The target is the DUF5655 domain-containing protein from Desulfurococcus.

Target sequence: MVASEVEEAIKSVLAENKYKVIVKDIWEKSLTSGTMGFRLIYGIKEDSVVIARLGMNSIRLTIILRNSLSSEKASRLEEDGWKIDVRDEETVLSLRINNVQTEARYIWELLVKSLG

Starting minibinder sequence: HKLTVKEVKKMVKKVIDKLEEDPESDNPAVIRERLYKKLAKKFKGSDKELLKAVVKVAKKKDTAAAKELVETFKALIIAYSGTEYSDEELEDQ

This is the structural model for those sequences.
Amino acid sequence: MVASEVEEAIKSVLAENKYKVIVKDIWEKSLTSGTMGFRLIYGIKEDSVVIARLGMNSIRLTIILRNSLSSEKASRLEEDGWKIDVRDEETVLSLRINNVQTEARYIWELLVKSLG
Amino acid sequence: HKLTVKEVKKMVKKVIDKLEEDPESDNPAVIRERLYKKLAKKFKGSDKELLKAVVKVAKKKDTAAAKELVETFKALIIAYSGTEYSDEELEDQ
């Protein structure tokens, strides 16, 4: 289970960067496995969308930018583990963290660096 | 080439089925965003009509993948057009 401190860190960074924050809980009843769920945090503003998916065993972060990245910033993001998908009108950054014991401070610092 | 409502629903169902079958194949958020961009560019109707079509397909599926796609489209429409639709506005007629 992802710790509540991680969720609060994500919402705090998004709010500090002037994103509109939307939180949704998604639940599914499987025919064979019972009830499953995860939490989605969206950060929305004019030039970017941030999507955080907080699951049972992993955290998935996606940043959609409607502007270009400098090669210098792209290199730093790749060093931090981001996968970068450059398209005609936007760039999509993806990162998956498979350790739900990850500290909230680490997630906070990662996002401050990536959104700054 | 402009897409009809029927074609949109078919593409949406196909993507939901893909996300249900293999959630680890690619980054699911990238798949959902790519679908949105393609539909928003090629659909001949309004953003509201697009979202209604997605909601209608998603209600039939009633899975986490379908629900997440709806929420993703809502978020992207807010980001690109500034418009937030209520659940009541999106109900099937």

All structures and binding effects described here are computed predictions, not experimental measurements.

## Variant 1: Leu76Tyr

Problem: Binder Leu76, in helix 4, only grazes target Val49 and Ile64. What does tyrosine do here?

Solution: It is predicted to strengthen binding and is kept. Tyr76 rests against target Ile44 and Val49, probably covering this hydrophobic patch better. The binder also shifts, rearranging its salt bridges.

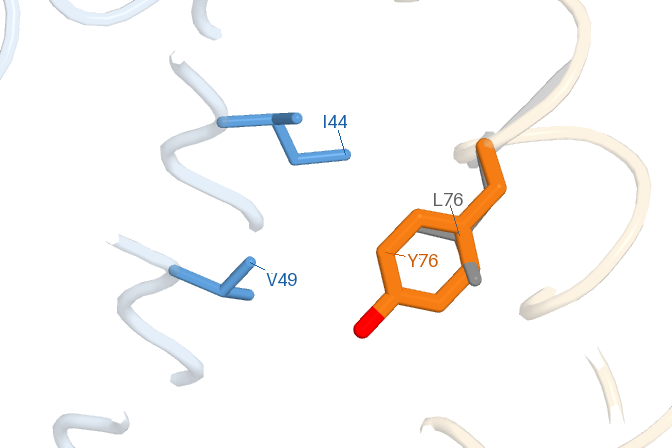
Leu76Tyr near target Ile44 and Val49 (blue), with the old side chain (gray) overlaid on the pose of the new one (orange). These views use one predicted model apiece and draw its polar contacts as dashes; a bond that most other predictions lack is treated as absent in the text.

## Variant 2: Glu71Arg

Problem: Binder Glu71, in helix 4, touches target Ile26 and forms a salt bridge with Lys24. What follows from reversing its charge?

Solution: Predicted affinity falls sharply, so Glu71 stays. No reliable binding arrangement emerges, possibly because arginine repels the lysine that glutamate attracts.

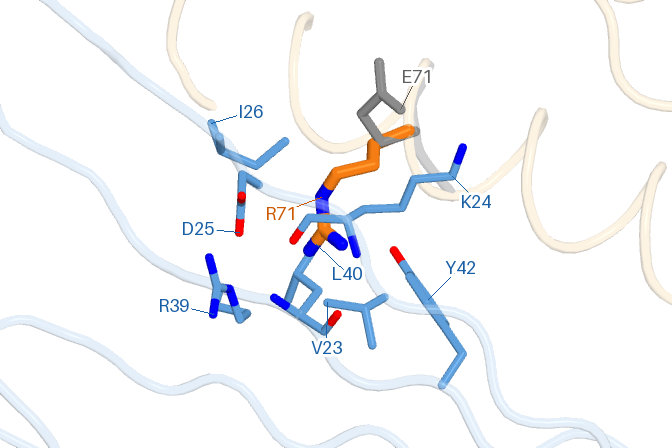
Glu71Arg overlaid on the earlier pose, near target Lys24, Ile26 and Tyr42.

## Variant 3: Glu24Asp

Problem: Binder loop residue Glu24 forms salt bridges with target Arg60 and Arg96. How does the shorter aspartate compare?

Solution: Predicted affinity hardly moves, and Glu24 remains. Asp24 pairs only with target Arg60, suggesting that the Arg96 bridge adds little.

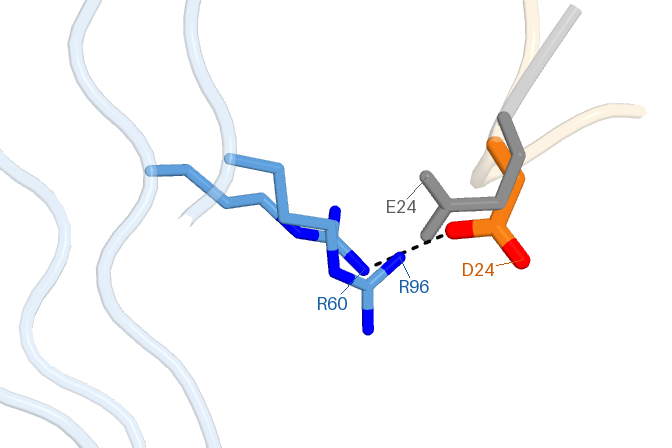
Glu24Asp beside target Arg60 and Arg96.

## Variant 4: Ala64Ile

Problem: In binder helix 4, Ala64 lightly brushes target Ile26 and Glu28. What happens with isoleucine?

Solution: The substitution is predicted to boost binding and joins Tyr76 in the best design so far. Ile64 lies against target Glu28 and Phe38. Burying more nonpolar surface likely outweighs a lost salt bridge between binder Asp26 and target Arg87.

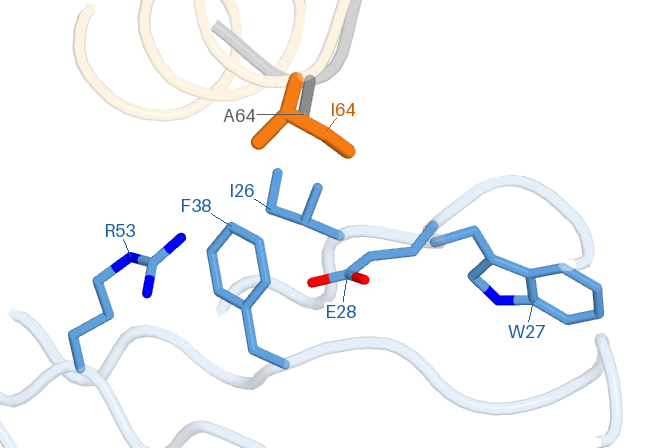
Ala64Ile among target Ile26, Glu28 and Phe38.

## Variant 5: Ala75Ile and Ala79Val

Problem: In binder helix 4, Ala75 contacts target Ile22 and Tyr42, while Ala79 touches target Ile44 and makes a backbone hydrogen bond with Lys20. How do branched replacements fare?

Solution: Together they are predicted to weaken binding greatly, and neither is kept. Ile75 adds contact with target Lys24 and Val79 still meets Ile44, but binder Tyr76 and Tyr80 lose packing. The extra bulk may displace the helix, though neither substitution can be singled out.

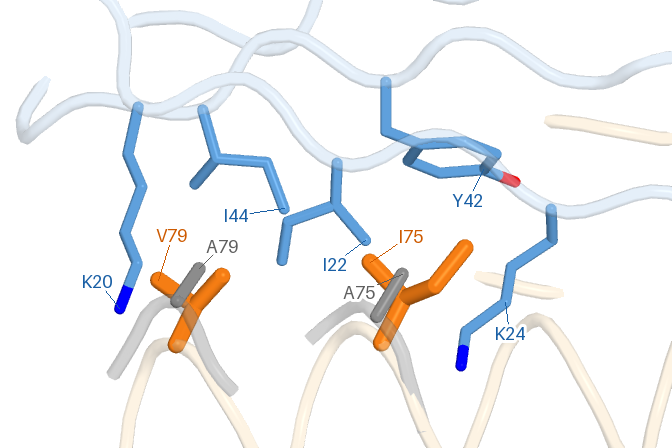
Ala75Ile and Ala79Val with target Ile22, Lys24, Tyr42 and Ile44.

## Variant 6: Glu33Tyr

Problem: Binder Glu33, in helix 2, touches target Ile64 near the similarly charged Glu90. What does tyrosine change?

Solution: Predicted binding is about the same, so Glu33 stays. Tyr33 meets target Val49 and Ile64 and removes the like-charge pairing. These contacts do not explain the lack of gain.

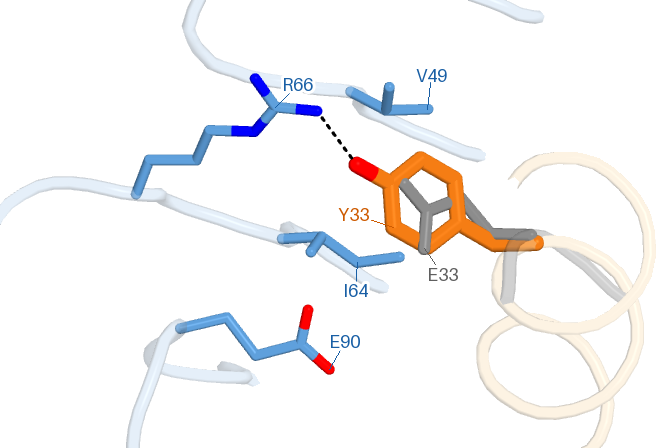
Glu33Tyr near target Val49, Ile64 and Glu90.

## Variant 7: Glu24Asp

Problem: Binder Glu24 still bridges to target Arg60 and Arg96. How does aspartate fare now that the binder carries Ile64?

Solution: Predicted affinity again holds steady, and the substitution is set aside. As before, only the bridge to target Arg60 survives.

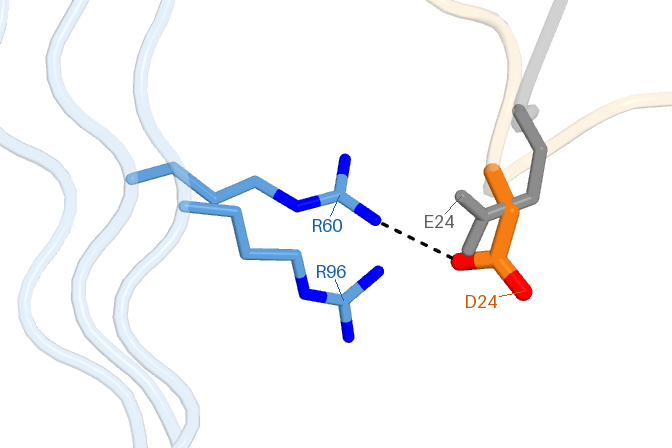
Glu24Asp with target Arg60 and Arg96.

## Variant 8: Glu33Met and Ala79Pro

Problem: Binder Glu33 sits against target Ile64 near Glu90, and binder Ala79 contacts target Ile44 and Lys20. What do methionine and proline do together?

Solution: The pair is predicted to diminish binding severely and is dropped. Met33 and Pro79 still touch target Ile64 and Ile44, respectively, but binder Val30, Thr72 and Tyr80 lose packing. Proline lacks a backbone amide hydrogen and may distort helix 4, although its effect is not isolated.

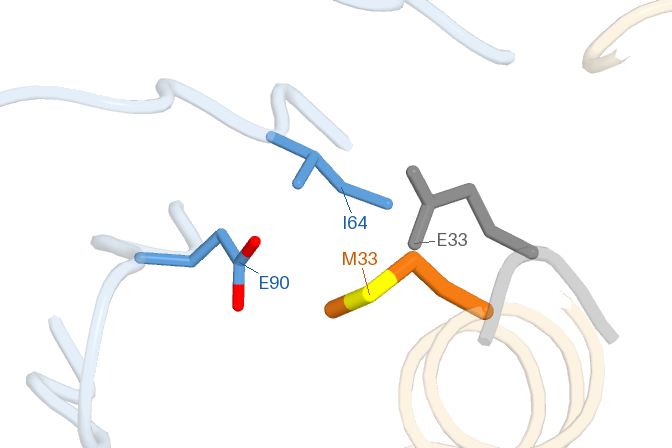
Glu33Met beside target Ile64 and Glu90.

## Variant 9: Glu24Phe

Problem: What if uncharged phenylalanine replaces binder Glu24, the partner of target Arg60 and Arg96?

Solution: Predicted binding is essentially unchanged, and Glu24 is retained. Phe24 makes no lasting target contact, so both salt bridges appear dispensable, perhaps because water competes for these charges.

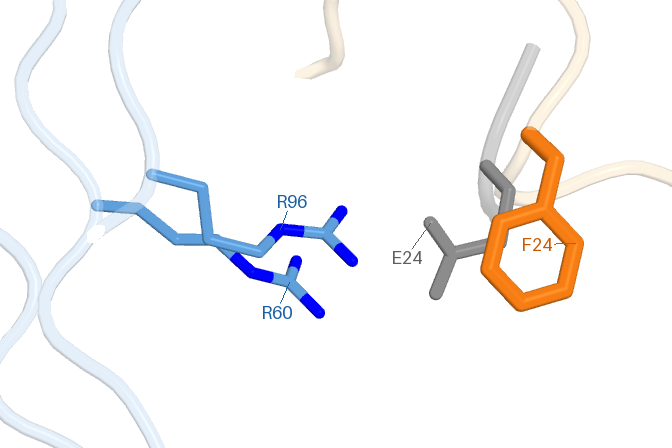
Glu24Phe with target Arg60 and Arg96.

## Variant 10: Thr72Phe

Problem: Binder Thr72, in helix 4, nestles against target Tyr42 and hydrogen-bonds to it. How does phenylalanine compare?

Solution: Predicted affinity falls steeply, so Thr72 stays. Phe72 only skims target Tyr42 and Ile51, and binder Ala79 loses its bond to target Lys20. The ring lacks threonine's hydroxyl and probably fits the space poorly.

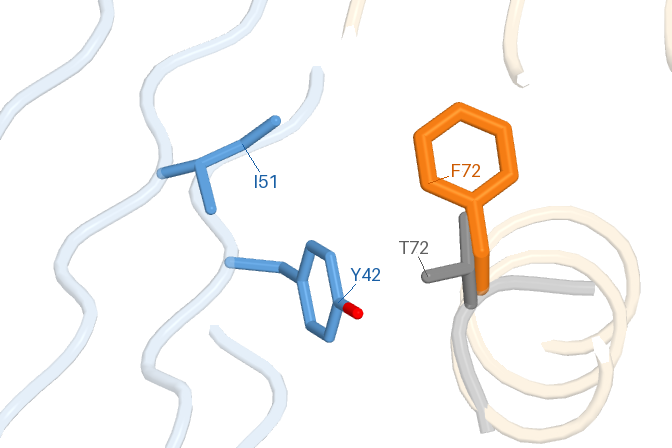
Thr72Phe near target Tyr42 and Ile51.

## Variant 11: Tyr76Leu

Problem: Binder Tyr76 covers target Ile44 and Val49. What does returning to leucine do?

Solution: The reversal is predicted to weaken binding, and Tyr76 remains. Leu76 scarcely reaches target Ile44, supporting the idea that this patch suits the larger ring.

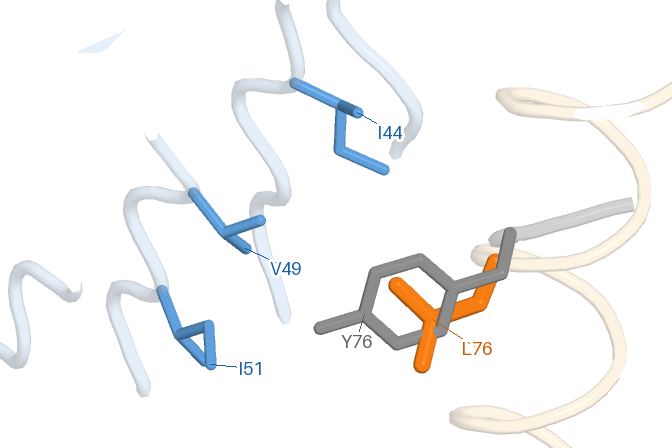
Tyr76Leu beside target Ile44, Val49 and Ile51.

## Variant 12: Ala75Met

Problem: Binder Ala75 lies against target Ile22 and Tyr42. What happens with long, flexible methionine?

Solution: It is predicted to diminish binding greatly and is discarded. Met75 contacts only target Tyr42, while binder Thr72, Tyr76 and Ala79 lose interactions. There is likely too little room for it under the helix.

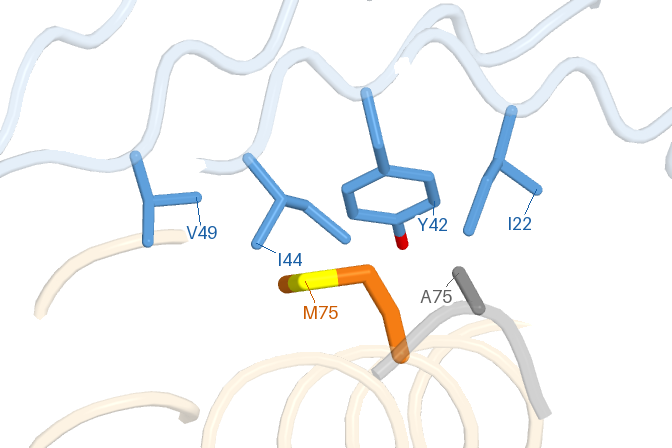
Ala75Met among target Ile22, Tyr42 and Ile44.

## Variant 13: Asn27Tyr

Problem: Binder loop residue Asn27 hydrogen-bonds to target Ser94. What is the effect of tyrosine?

Solution: Predicted affinity is level with the best design so far, which keeps Asn27. Tyr27 leans on target Asp85 and Val92, perhaps trading the hydrogen bond for packing of similar value.

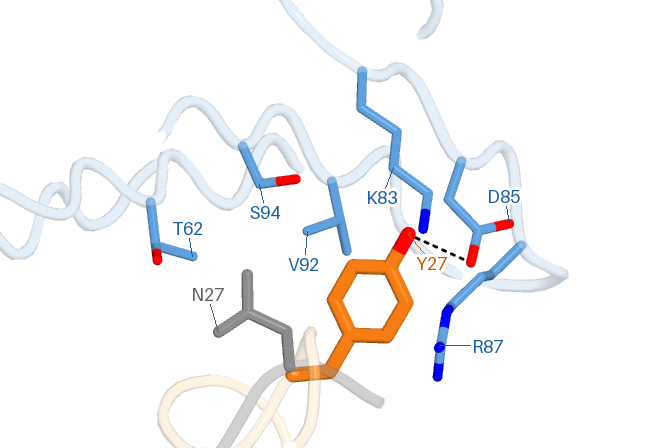
Asn27Tyr near target Asp85, Val92 and Ser94.

## Variant 14: Ala75Gly

Problem: Binder Ala75 meets target Ile22 and Tyr42. What happens when glycine removes its methyl group?

Solution: Predicted affinity falls a long way, so Ala75 stays. Gly75 makes only faint contact with target Ile22 and Ile44. Lost packing and glycine's weak preference for helices may both contribute.

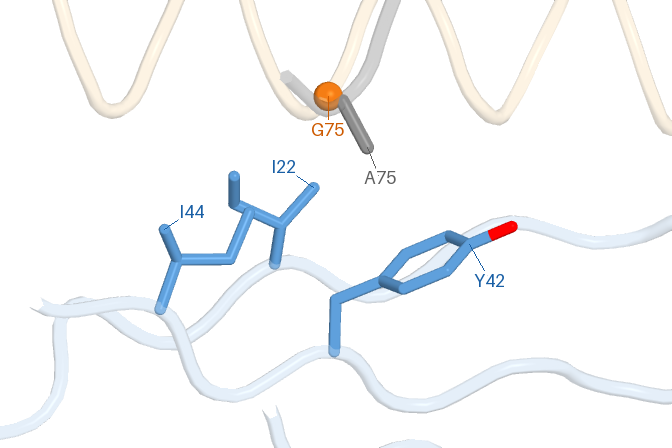
Ala75Gly with target Ile22, Tyr42 and Ile44.

## Variant 15: Val30Ala and Lys67Asp

Problem: Binder Val30, in helix 2, touches target Ile64 and Val92, and binder Lys67, in helix 4, touches target Ile26. How do alanine and aspartate fare in their places?

Solution: The pair is predicted to boost binding, and both are carried forward. Ala30 retains contact with target Val92, while binder Asp67 and Asp62 form salt bridges with target Lys29. This charge pairing plausibly helps, but neither substitution is tested alone.

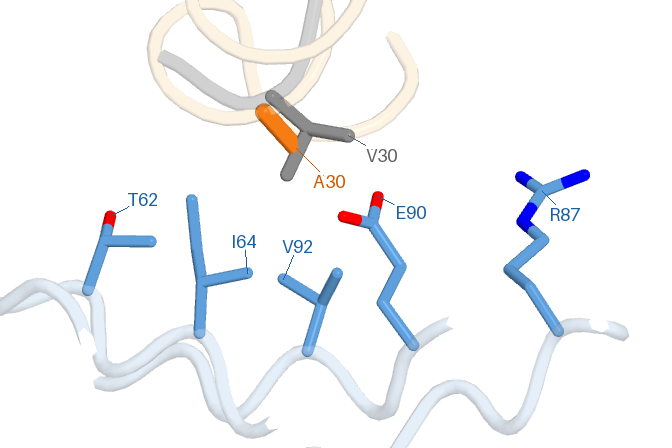
Val30Ala beside target Ile64 and Val92.

## Variant 16: Glu68Gln

Problem: Binder Glu68, in helix 4, lies across target Phe38 and Leu40 and forms a salt bridge with Arg53. How does neutral glutamine compare?

Solution: It is predicted to weaken binding drastically, so Glu68 remains. The binder can no longer be placed with confidence. Since the two side chains are similar in size, the charge probably matters.

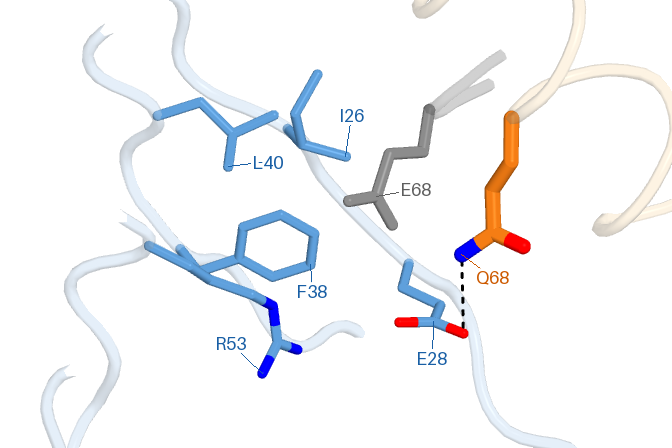
Glu68Gln near target Phe38, Leu40 and Arg53.

## Variant 17: Ala29Arg and Thr72Leu

Problem: Binder Ala29, in helix 2, contacts target Ile51 and Thr62, while binder Thr72 hydrogen-bonds to target Tyr42. What do arginine and leucine bring?

Solution: Predicted affinity falls heavily, and neither is adopted. The modelled complex is too uncertain to assign contacts. Arginine may crowd the interface and leucine lacks a hydroxyl, so either or both could be responsible.

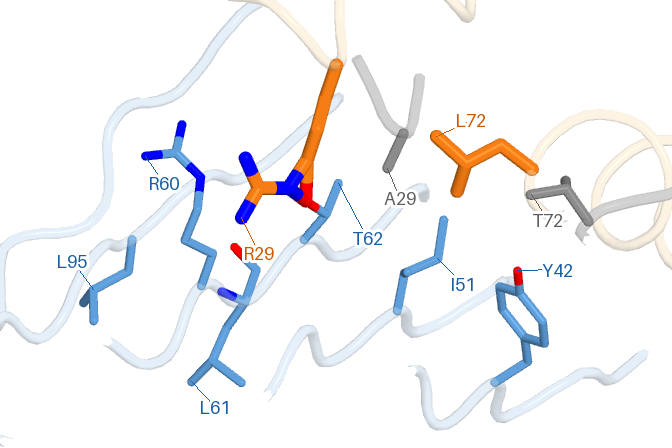
Ala29Arg and Thr72Leu with target Tyr42, Ile51 and Thr62.

## What the predictions favor

The best design overall carries Val30Ala, Ala64Ile, Lys67Asp and Leu76Tyr, and is predicted to bind far more strongly than the starting design.

Final sequence: HKLTVKEVKKMVKKVIDKLEEDPESDNPAAIRERLYKKLAKKFKGSDKELLKAVVKVAKKKDTIAADELVETFKAYIIAYSGTEYSDEELEDQ

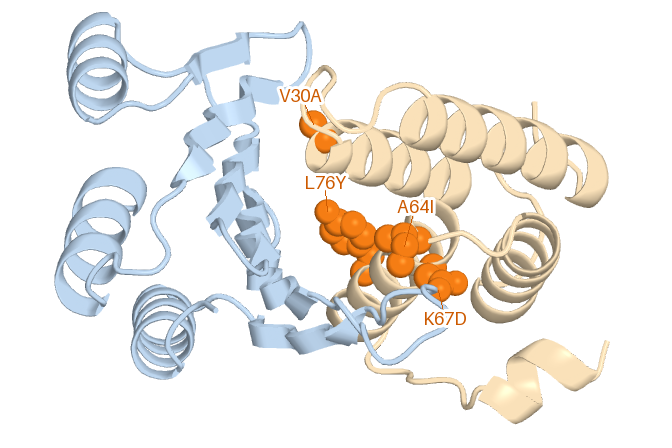
The final complex, with the target pale blue, the binder pale orange and the substituted side chains as orange spheres.

The predictions favor an interface carried mainly by binder helix 4 lying across the target's strands. They prefer substantial packing groups at binder positions 64 and 76: isoleucine against target Phe38, and tyrosine against target Ile44 and Val49. Between these, small residues suit the close fit around target Tyr42, with binder Thr72 supplying a hydroxyl and Ala75 a methyl group.

Negative charge is favored at binder Glu68 and Glu71, facing target Arg53 and Lys24. Binder Asp67, facing target Lys29, is favored in combination with Ala30. Binder positions 24, 27 and 33 tolerate the single substitutions tried, without gain.

The predictions argue against neutralizing binder position 68, making 71 positive, putting a bulky nonpolar group at 72, or enlarging or shrinking 75. Arginine at 29 and valine or proline at 79 are also suspect, though each appears only alongside another substitution.